The target was the NrtR DNA-binding winged helix domain-containing protein from Flavobacterium.

Target sequence: MNEVTIDCVVFGYDNGSLKVLLSKGNKGVGTKWGLISGIAKDAKKADETALDLLNEFGNFENVFLKQLTEGAGTNSQTLRYYTVINIEDYRVKFGVVDLYQRWFMITDVPDLIQDHNLILDYSLYQLEKCVRESPVDFNLLPEKFTISELMNLYKGILGIETDKDSFSRNFLKQKVVVPLKEKKENVSEKGDKLYKFNAAFFNKCASKDFVLDF

Starting binder sequence: MSREEEDDLFRYLRKFLARGVEILRMRRVRFGGRAYFVITFLYNGSRELLHLSAEFAVHVIRRFFPRRR

Predicted complex (target, then binder):
Amino acid sequence: MNEVTIDCVVFGYDNGSLKVLLSKGNKGVGTKWGLISGIAKDAKKADETALDLLNEFGNFENVFLKQLTEGAGTNSQTLRYYTVINIEDYRVKFGVVDLYQRWFMITDVPDLIQDHNLILDYSLYQLEKCVRESPVDFNLLPEKFTISELMNLYKGILGIETDKDSFSRNFLKQKVVVPLKEKKENVSEKGDKLYKFNAAFFNKCASKDFVLDF
Amino acid sequence: MSREEEDDLFRYLRKFLARGVEILRMRRVRFGGRAYFVITFLYNGSRELLHLSAEFAVHVIRRFFPRRR
């Protein structure tokens, strides 16, 4: 039984922007930033270790966590994961992270230690691919949301710009979302229409039937 | 993959693998019906291997080294 290194790419969605959580490790002195990392006793403990690393930053419940099983990596004794969370759901828990951990805009990531930039780029590639194919798995939106909220998610992760009418028609046509009679009545006048993801769509998320059409 | 695209990929890899990296060879292999590049490199005197999916390699080239026609 051999120890394995666990590297985790922790993406954070922050109201239309994508960020990544980086760490300087426990020492912090004279070090470059890196991914969230830890050591598992062996590969059987990898999933548990990855969850434990995430839970150092808060109680991450119902968190998407995916192991990267192919595509990039320089060390066979390293297992790699990525996750994406909505930062608003965990904002209070990160009040003291600035010393050794920090959220970086994905566009502002510095040179990282080891092969971590490569792993980050691969993880981002996988996140973008998964969002195009099966956006519901990430729990990044409330159960009921506006079209603008959905568009902001796609803009923040994929950088897509399209008009609201085309976007909503394509998603309704593909049966990804269903309209609700409820309206978002708070500050939004004219009754910002609410939607939810189609329940049948969850049964198709692992399929290749959904193709994002912009 | 063209020679020019291979040079671009190596430039990307040298940037992110670490100082002192020397790329020794690249082999194309198929595994589970998917194409990969297996790249042998020297890092601090040790031979290391990188497994890189061909699909991701193409993505890297297009994202970081866009071409004009």

All structures and binding outcomes described here were predicted computationally, not measured.

The variant F16Y+Y36F+H59R scored below the starting design. In that design, Phe16 in the binder's first helix lay against target Asn117, Tyr36 in its second strand hydrogen-bonded to target Glu70, and His59 in its second helix rested on target Tyr125. The variant could not be placed reliably on the target. Loss of the Tyr36 hydroxyl or the His59 ring may have mattered, but the three effects could not be separated.

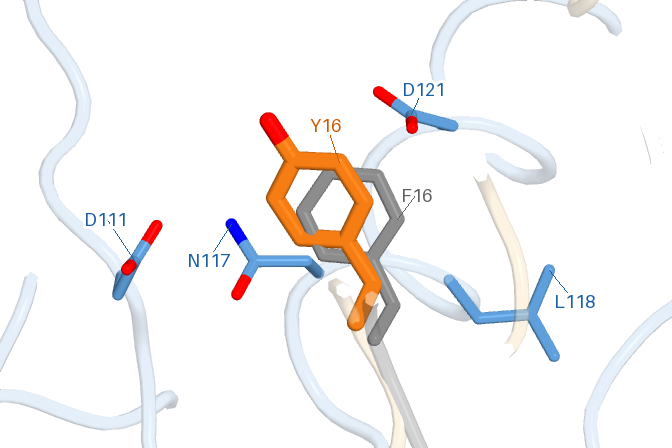
F16Y is shown with target Asp111, Asn117, Leu118 and Asp121, with the old side chain in gray, the new one in orange and target residues in blue. Each close-up shows one of several predicted models, with close polar atoms joined by dashes; a bond that most other predictions lack is treated as absent in the text.

Y43R, in the binder's second strand, was predicted to boost binding, and this variant became the parent. Neither the tyrosine nor the positively charged arginine kept steady contact with the target, so the contacts did not explain the gain.

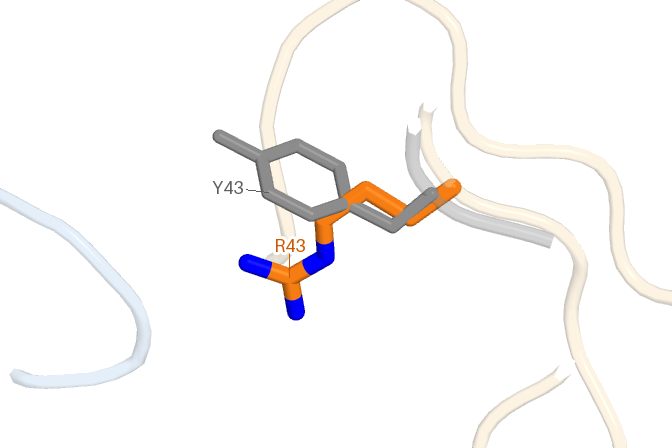
Y43R is shown with no target residue near enough to be drawn.

H51R scored far below the parent. His51, in the binder's third strand, had fitted against target Ala72 and Gly73, with hydrogen bonding to the Gly73 backbone that included a link between the two main chains. With arginine, no dependable arrangement emerged. Arginine has the same backbone groups, which suggested that the compact histidine side chain itself suited this target loop.

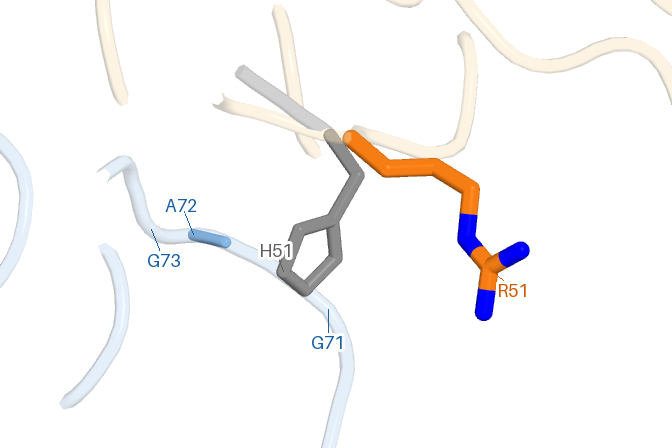
H51R is overlaid on the parent's pose beside target Gly71, Ala72 and Gly73.

The combination Y12R+H51S+E55M was predicted to diminish binding sharply. In the parent's first helix, Tyr12 touched target Leu118 and hydrogen-bonded to target Asp121. In its second helix, Glu55 hydrogen-bonded to target Tyr125 and formed a salt bridge with target Lys129. The variant lost both side chains along with the His51 ring, and its placement was uncertain. No single replacement could be blamed.

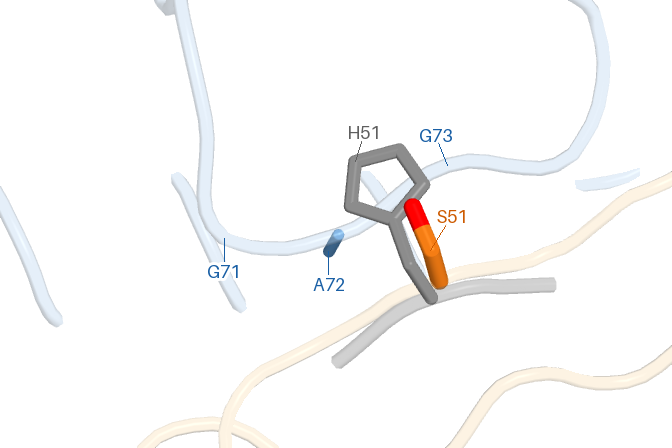
H51S is superimposed on the parent's pose near target Gly71, Ala72 and Gly73.

With Y12V alone, the design fell far below the parent. Binder Tyr12 had offered a ring to target Leu118 and a hydroxyl to target Asp121, about one helical turn apart. Valine is hydrophobic but short, and its side chain cannot form hydrogen bonds. It probably could not serve both partners, although the modelled complex was too uncertain to show this.

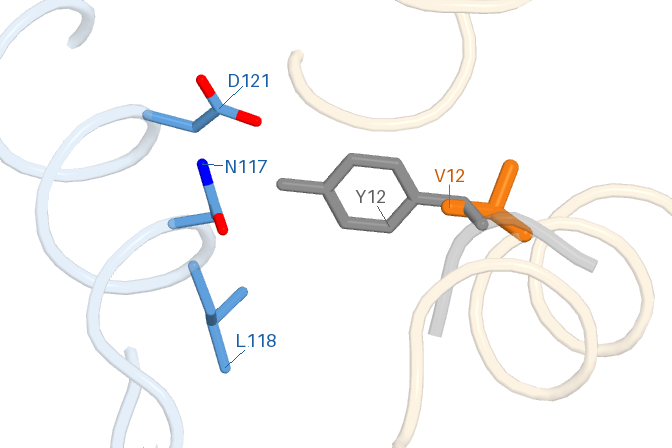
Y12V is laid onto the parent's pose with target Asn117, Leu118 and Asp121.

E55V greatly diminished predicted binding. The binder's glutamate had lain along target Tyr125, hydrogen-bonded to it and paired with the charge of target Lys129. The variant had no well-defined position on the target, plausibly because valine could supply neither polar interaction.

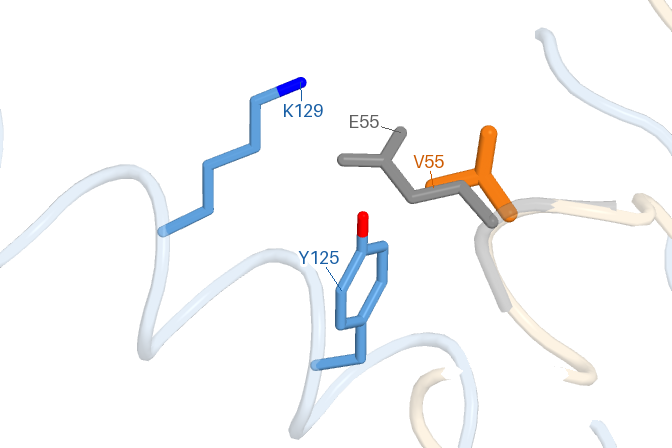
E55V is shown with target Tyr125 and Lys129.

Y12Q scored far below the parent. Glutamine could in principle donate a hydrogen bond to target Asp121, but it lacks the reach of tyrosine and the flat surface that had met target Leu118. No reliable complex was obtained. Taken with the valine result, this suggested that binder position 12 needed the ring and the polar tip together.

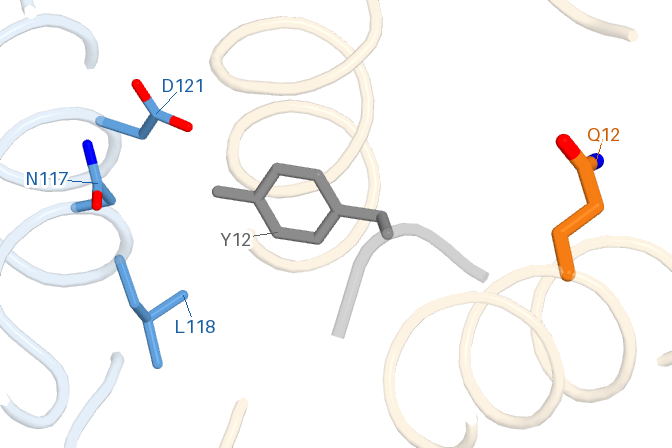
Y12Q is overlaid on the parent's pose beside target Asn117, Leu118 and Asp121.

S53K, in the binder's third strand, was predicted to diminish binding severely. Ser53 had shared a main-chain hydrogen bond with target Gly71, whereas the lysine variant could not be positioned with confidence. Such a bond requires two backbones to approach closely, and a long, charged side chain may have hindered that approach.

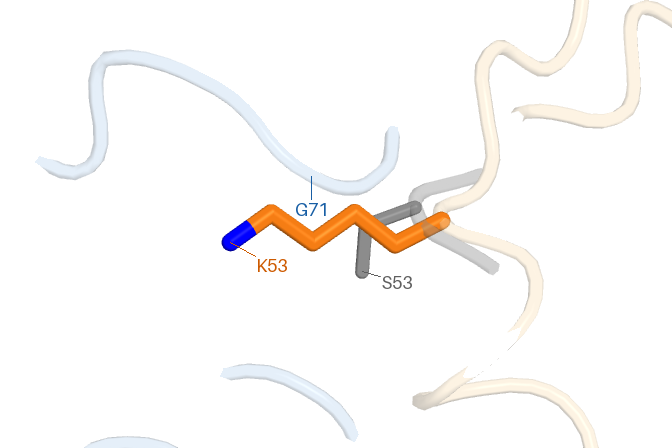
S53K is superimposed on the parent's pose next to target Gly71.

The replacement H59N left the design far below the parent. Binder His59 had leaned on target Tyr125, and with asparagine the binding geometry was unresolved. An amide can mimic some of histidine's hydrogen bonding but is not aromatic, so contact between rings may have been what counted. The earlier variant containing H59R was consistent with this reading, without isolating it.

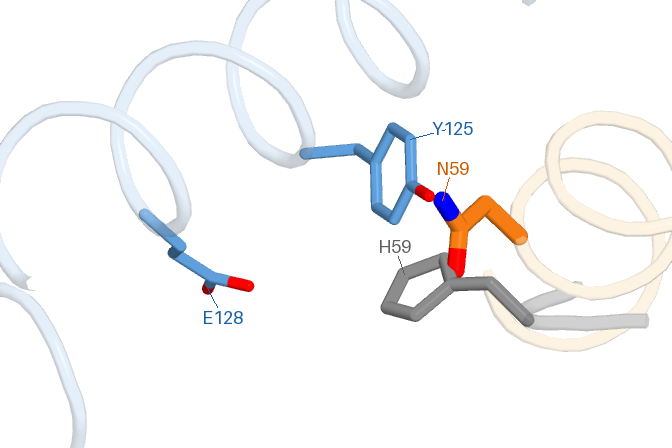
H59N is laid onto the parent's pose with target Tyr125 and Glu128.

F64Y boosted predicted binding and joined Y43R in the parent. Phe64, in the binder's second helix, already touched target Asp121. Tyrosine kept that contact and added a hydrogen bond, the likely source of the gain, since a carboxylate is better served by a hydroxyl than by a bare ring. Elsewhere, binder Phe16 gained contact with target Asp121, while binder Phe56 lost contact with target Leu118.

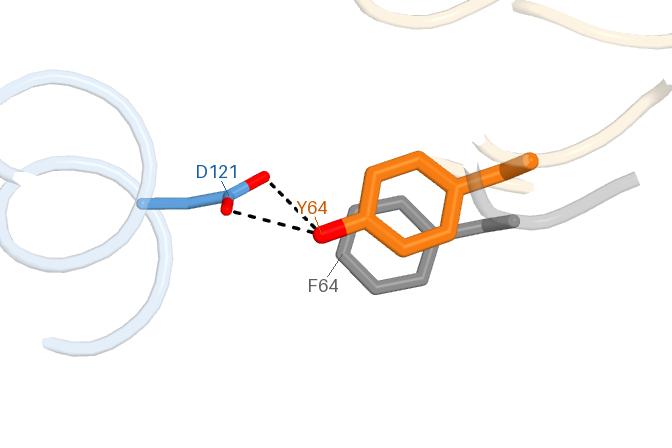
F64Y is shown with target Asp121.

L49V scored far below the new parent. Leu49, in the binder's third strand, had only grazed target Gly73 and Thr74, and valine made no lasting contact. The binder shifted, so that its Tyr12 and Phe16 no longer nestled against target Asp121 and its Phe41 parted from target Thr74. The shorter, branched side chain may have altered how the strand was seated, with effects well beyond its own contacts.

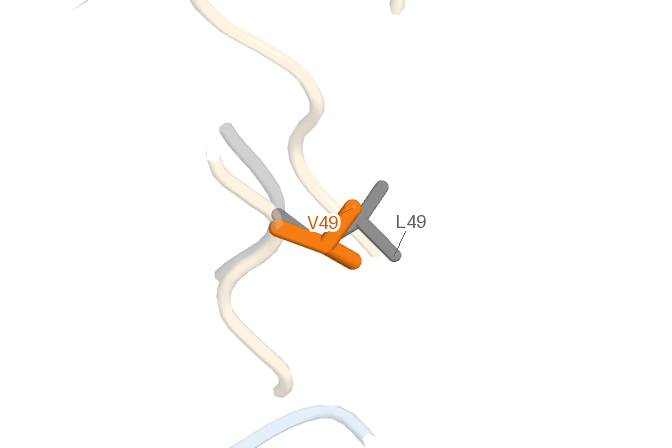
L49V is shown with the parent laid onto the variant's pose and no target residue close enough to be drawn.

For F56R, the prediction was greatly diminished binding. From the binder's second helix, Phe56 had reached both Ala72 in the target loop and Asp121, Tyr122 and Tyr125 in the target helix. The arginine variant gave no trustworthy placement. A flexible, charged side chain probably suited this largely nonpolar site poorly, even with an aspartate nearby.

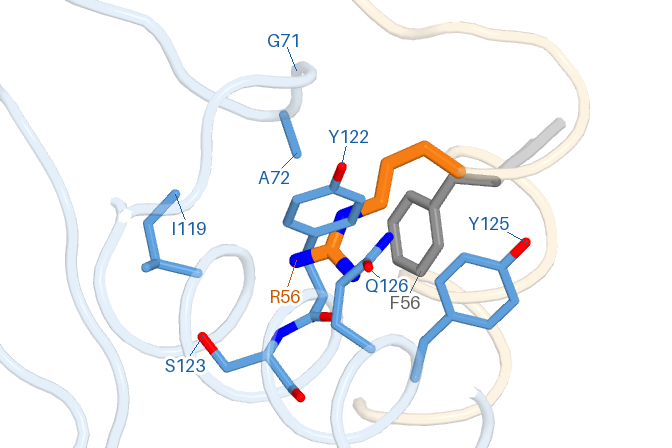
F56R is overlaid on the parent's pose among target residues including Ala72, Tyr122 and Tyr125.

E55Y came out far below the parent. Binder Glu55 had sat near the like charge of target Glu70, so a neutral residue could have eased some repulsion, but tyrosine also gave up the salt bridge to target Lys129. Whether it could still engage target Tyr125 was unclear, as the complex was poorly defined. As with valine, losing the carboxylate appeared costly.

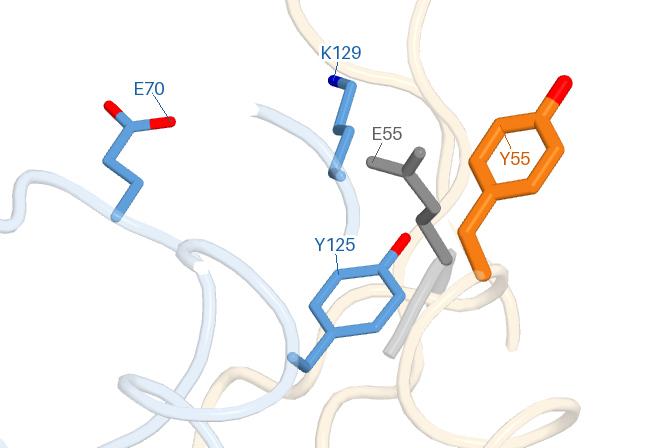
E55Y is shown with target Glu70, Tyr125 and Lys129.

F16S+R19D+F31Q was predicted to boost binding greatly, and all three replacements passed into the parent. Binder Phe16 had contacted target Asn117, Leu118 and Asp121, whereas serine touched only Leu118. In the adjoining binder loop, Arg19 had brushed target Asp111, and Asp19 instead lightly met target Lys32. Position 31, in the binder's first strand, had no steady contact before or after.

New contacts appeared at unchanged binder residues: Leu17 settled against target Asp115, and Ala18 met target Ile113 and formed a main-chain hydrogen bond with target Gln114. A smaller residue at 16 or the reversed charge at 19 may have let the two loops draw together, but no replacement was tested alone.

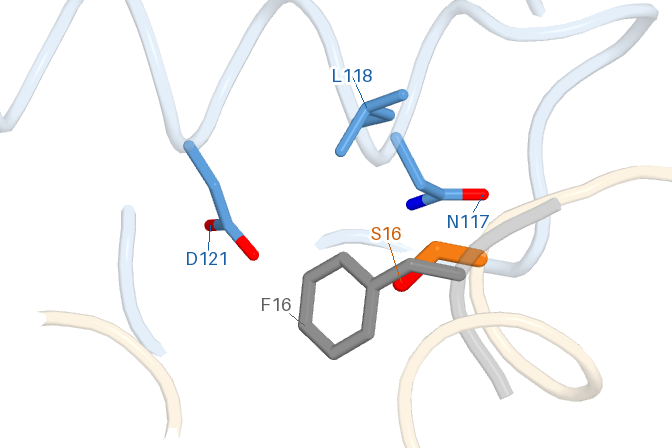
F16S is shown with target Asn117, Leu118 and Asp121.

L50Y+H51S+E55D scored far below that parent. Leu50, in the binder's third strand, had bridged target Gly73, Thr74 and Leu118, while binder His51 paired with the Gly73 backbone and binder Glu55 held target Tyr125 and Lys129. The variant's contacts could not be established. Tyrosine may have been too bulky, serine too small or aspartate too short, and their separate contributions remained unknown.

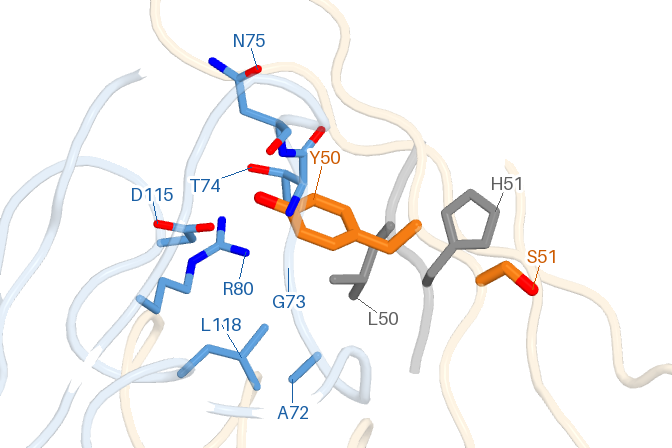
H51S and L50Y are superimposed on the parent's pose near target residues including Ala72, Gly73, Thr74 and Leu118.

The best design carried F16S+R19D+F31Q+Y43R+F64Y and scored far above the start, with a confidently predicted interface. Its Arg43, which had no steady partner when introduced, now lay against target Gln114 and hydrogen-bonded to that residue's backbone.

Final binder sequence: MSREEEDDLFRYLRKSLADGVEILRMRRVRQGGRAYFVITFLRNGSRELLHLSAEFAVHVIRRYFPRRR

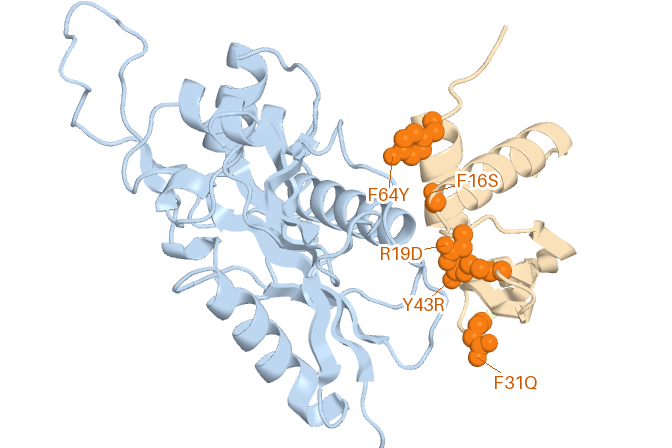
The whole final complex is shown with the target in pale blue, the binder in pale orange and side chains that differ from the start as orange spheres.

Overall, the predictions favored a binder that engaged three parts of this target. Along the target loop from Gly71 to Thr74, they favored a strand bonded through the backbone of His51 and a small Ser53, with hydrophobic support from binder Phe41, Leu50 and Leu52 and with Leu49 retained. Against the target helix, they favored binder tyrosines at 12 and 64 to hydrogen-bond with Asp121, rings at 56 and 59 beside Tyr125, and a glutamate at 55 for Tyr125 and Lys129. Binder Arg63 added a salt bridge to target Glu128, although it was never varied. At the target loop from Ile113 to Asp115, they favored close approach by binder Leu17, Ala18 and Arg43, seen in the design that combined Ser16, Asp19 and Gln31.

The predictions disfavored removing the rings at binder positions 12, 56 and 59, neutralizing position 55, shortening Leu49 to valine, and placing long, positively charged side chains at 51 or 53, where the two backbones met.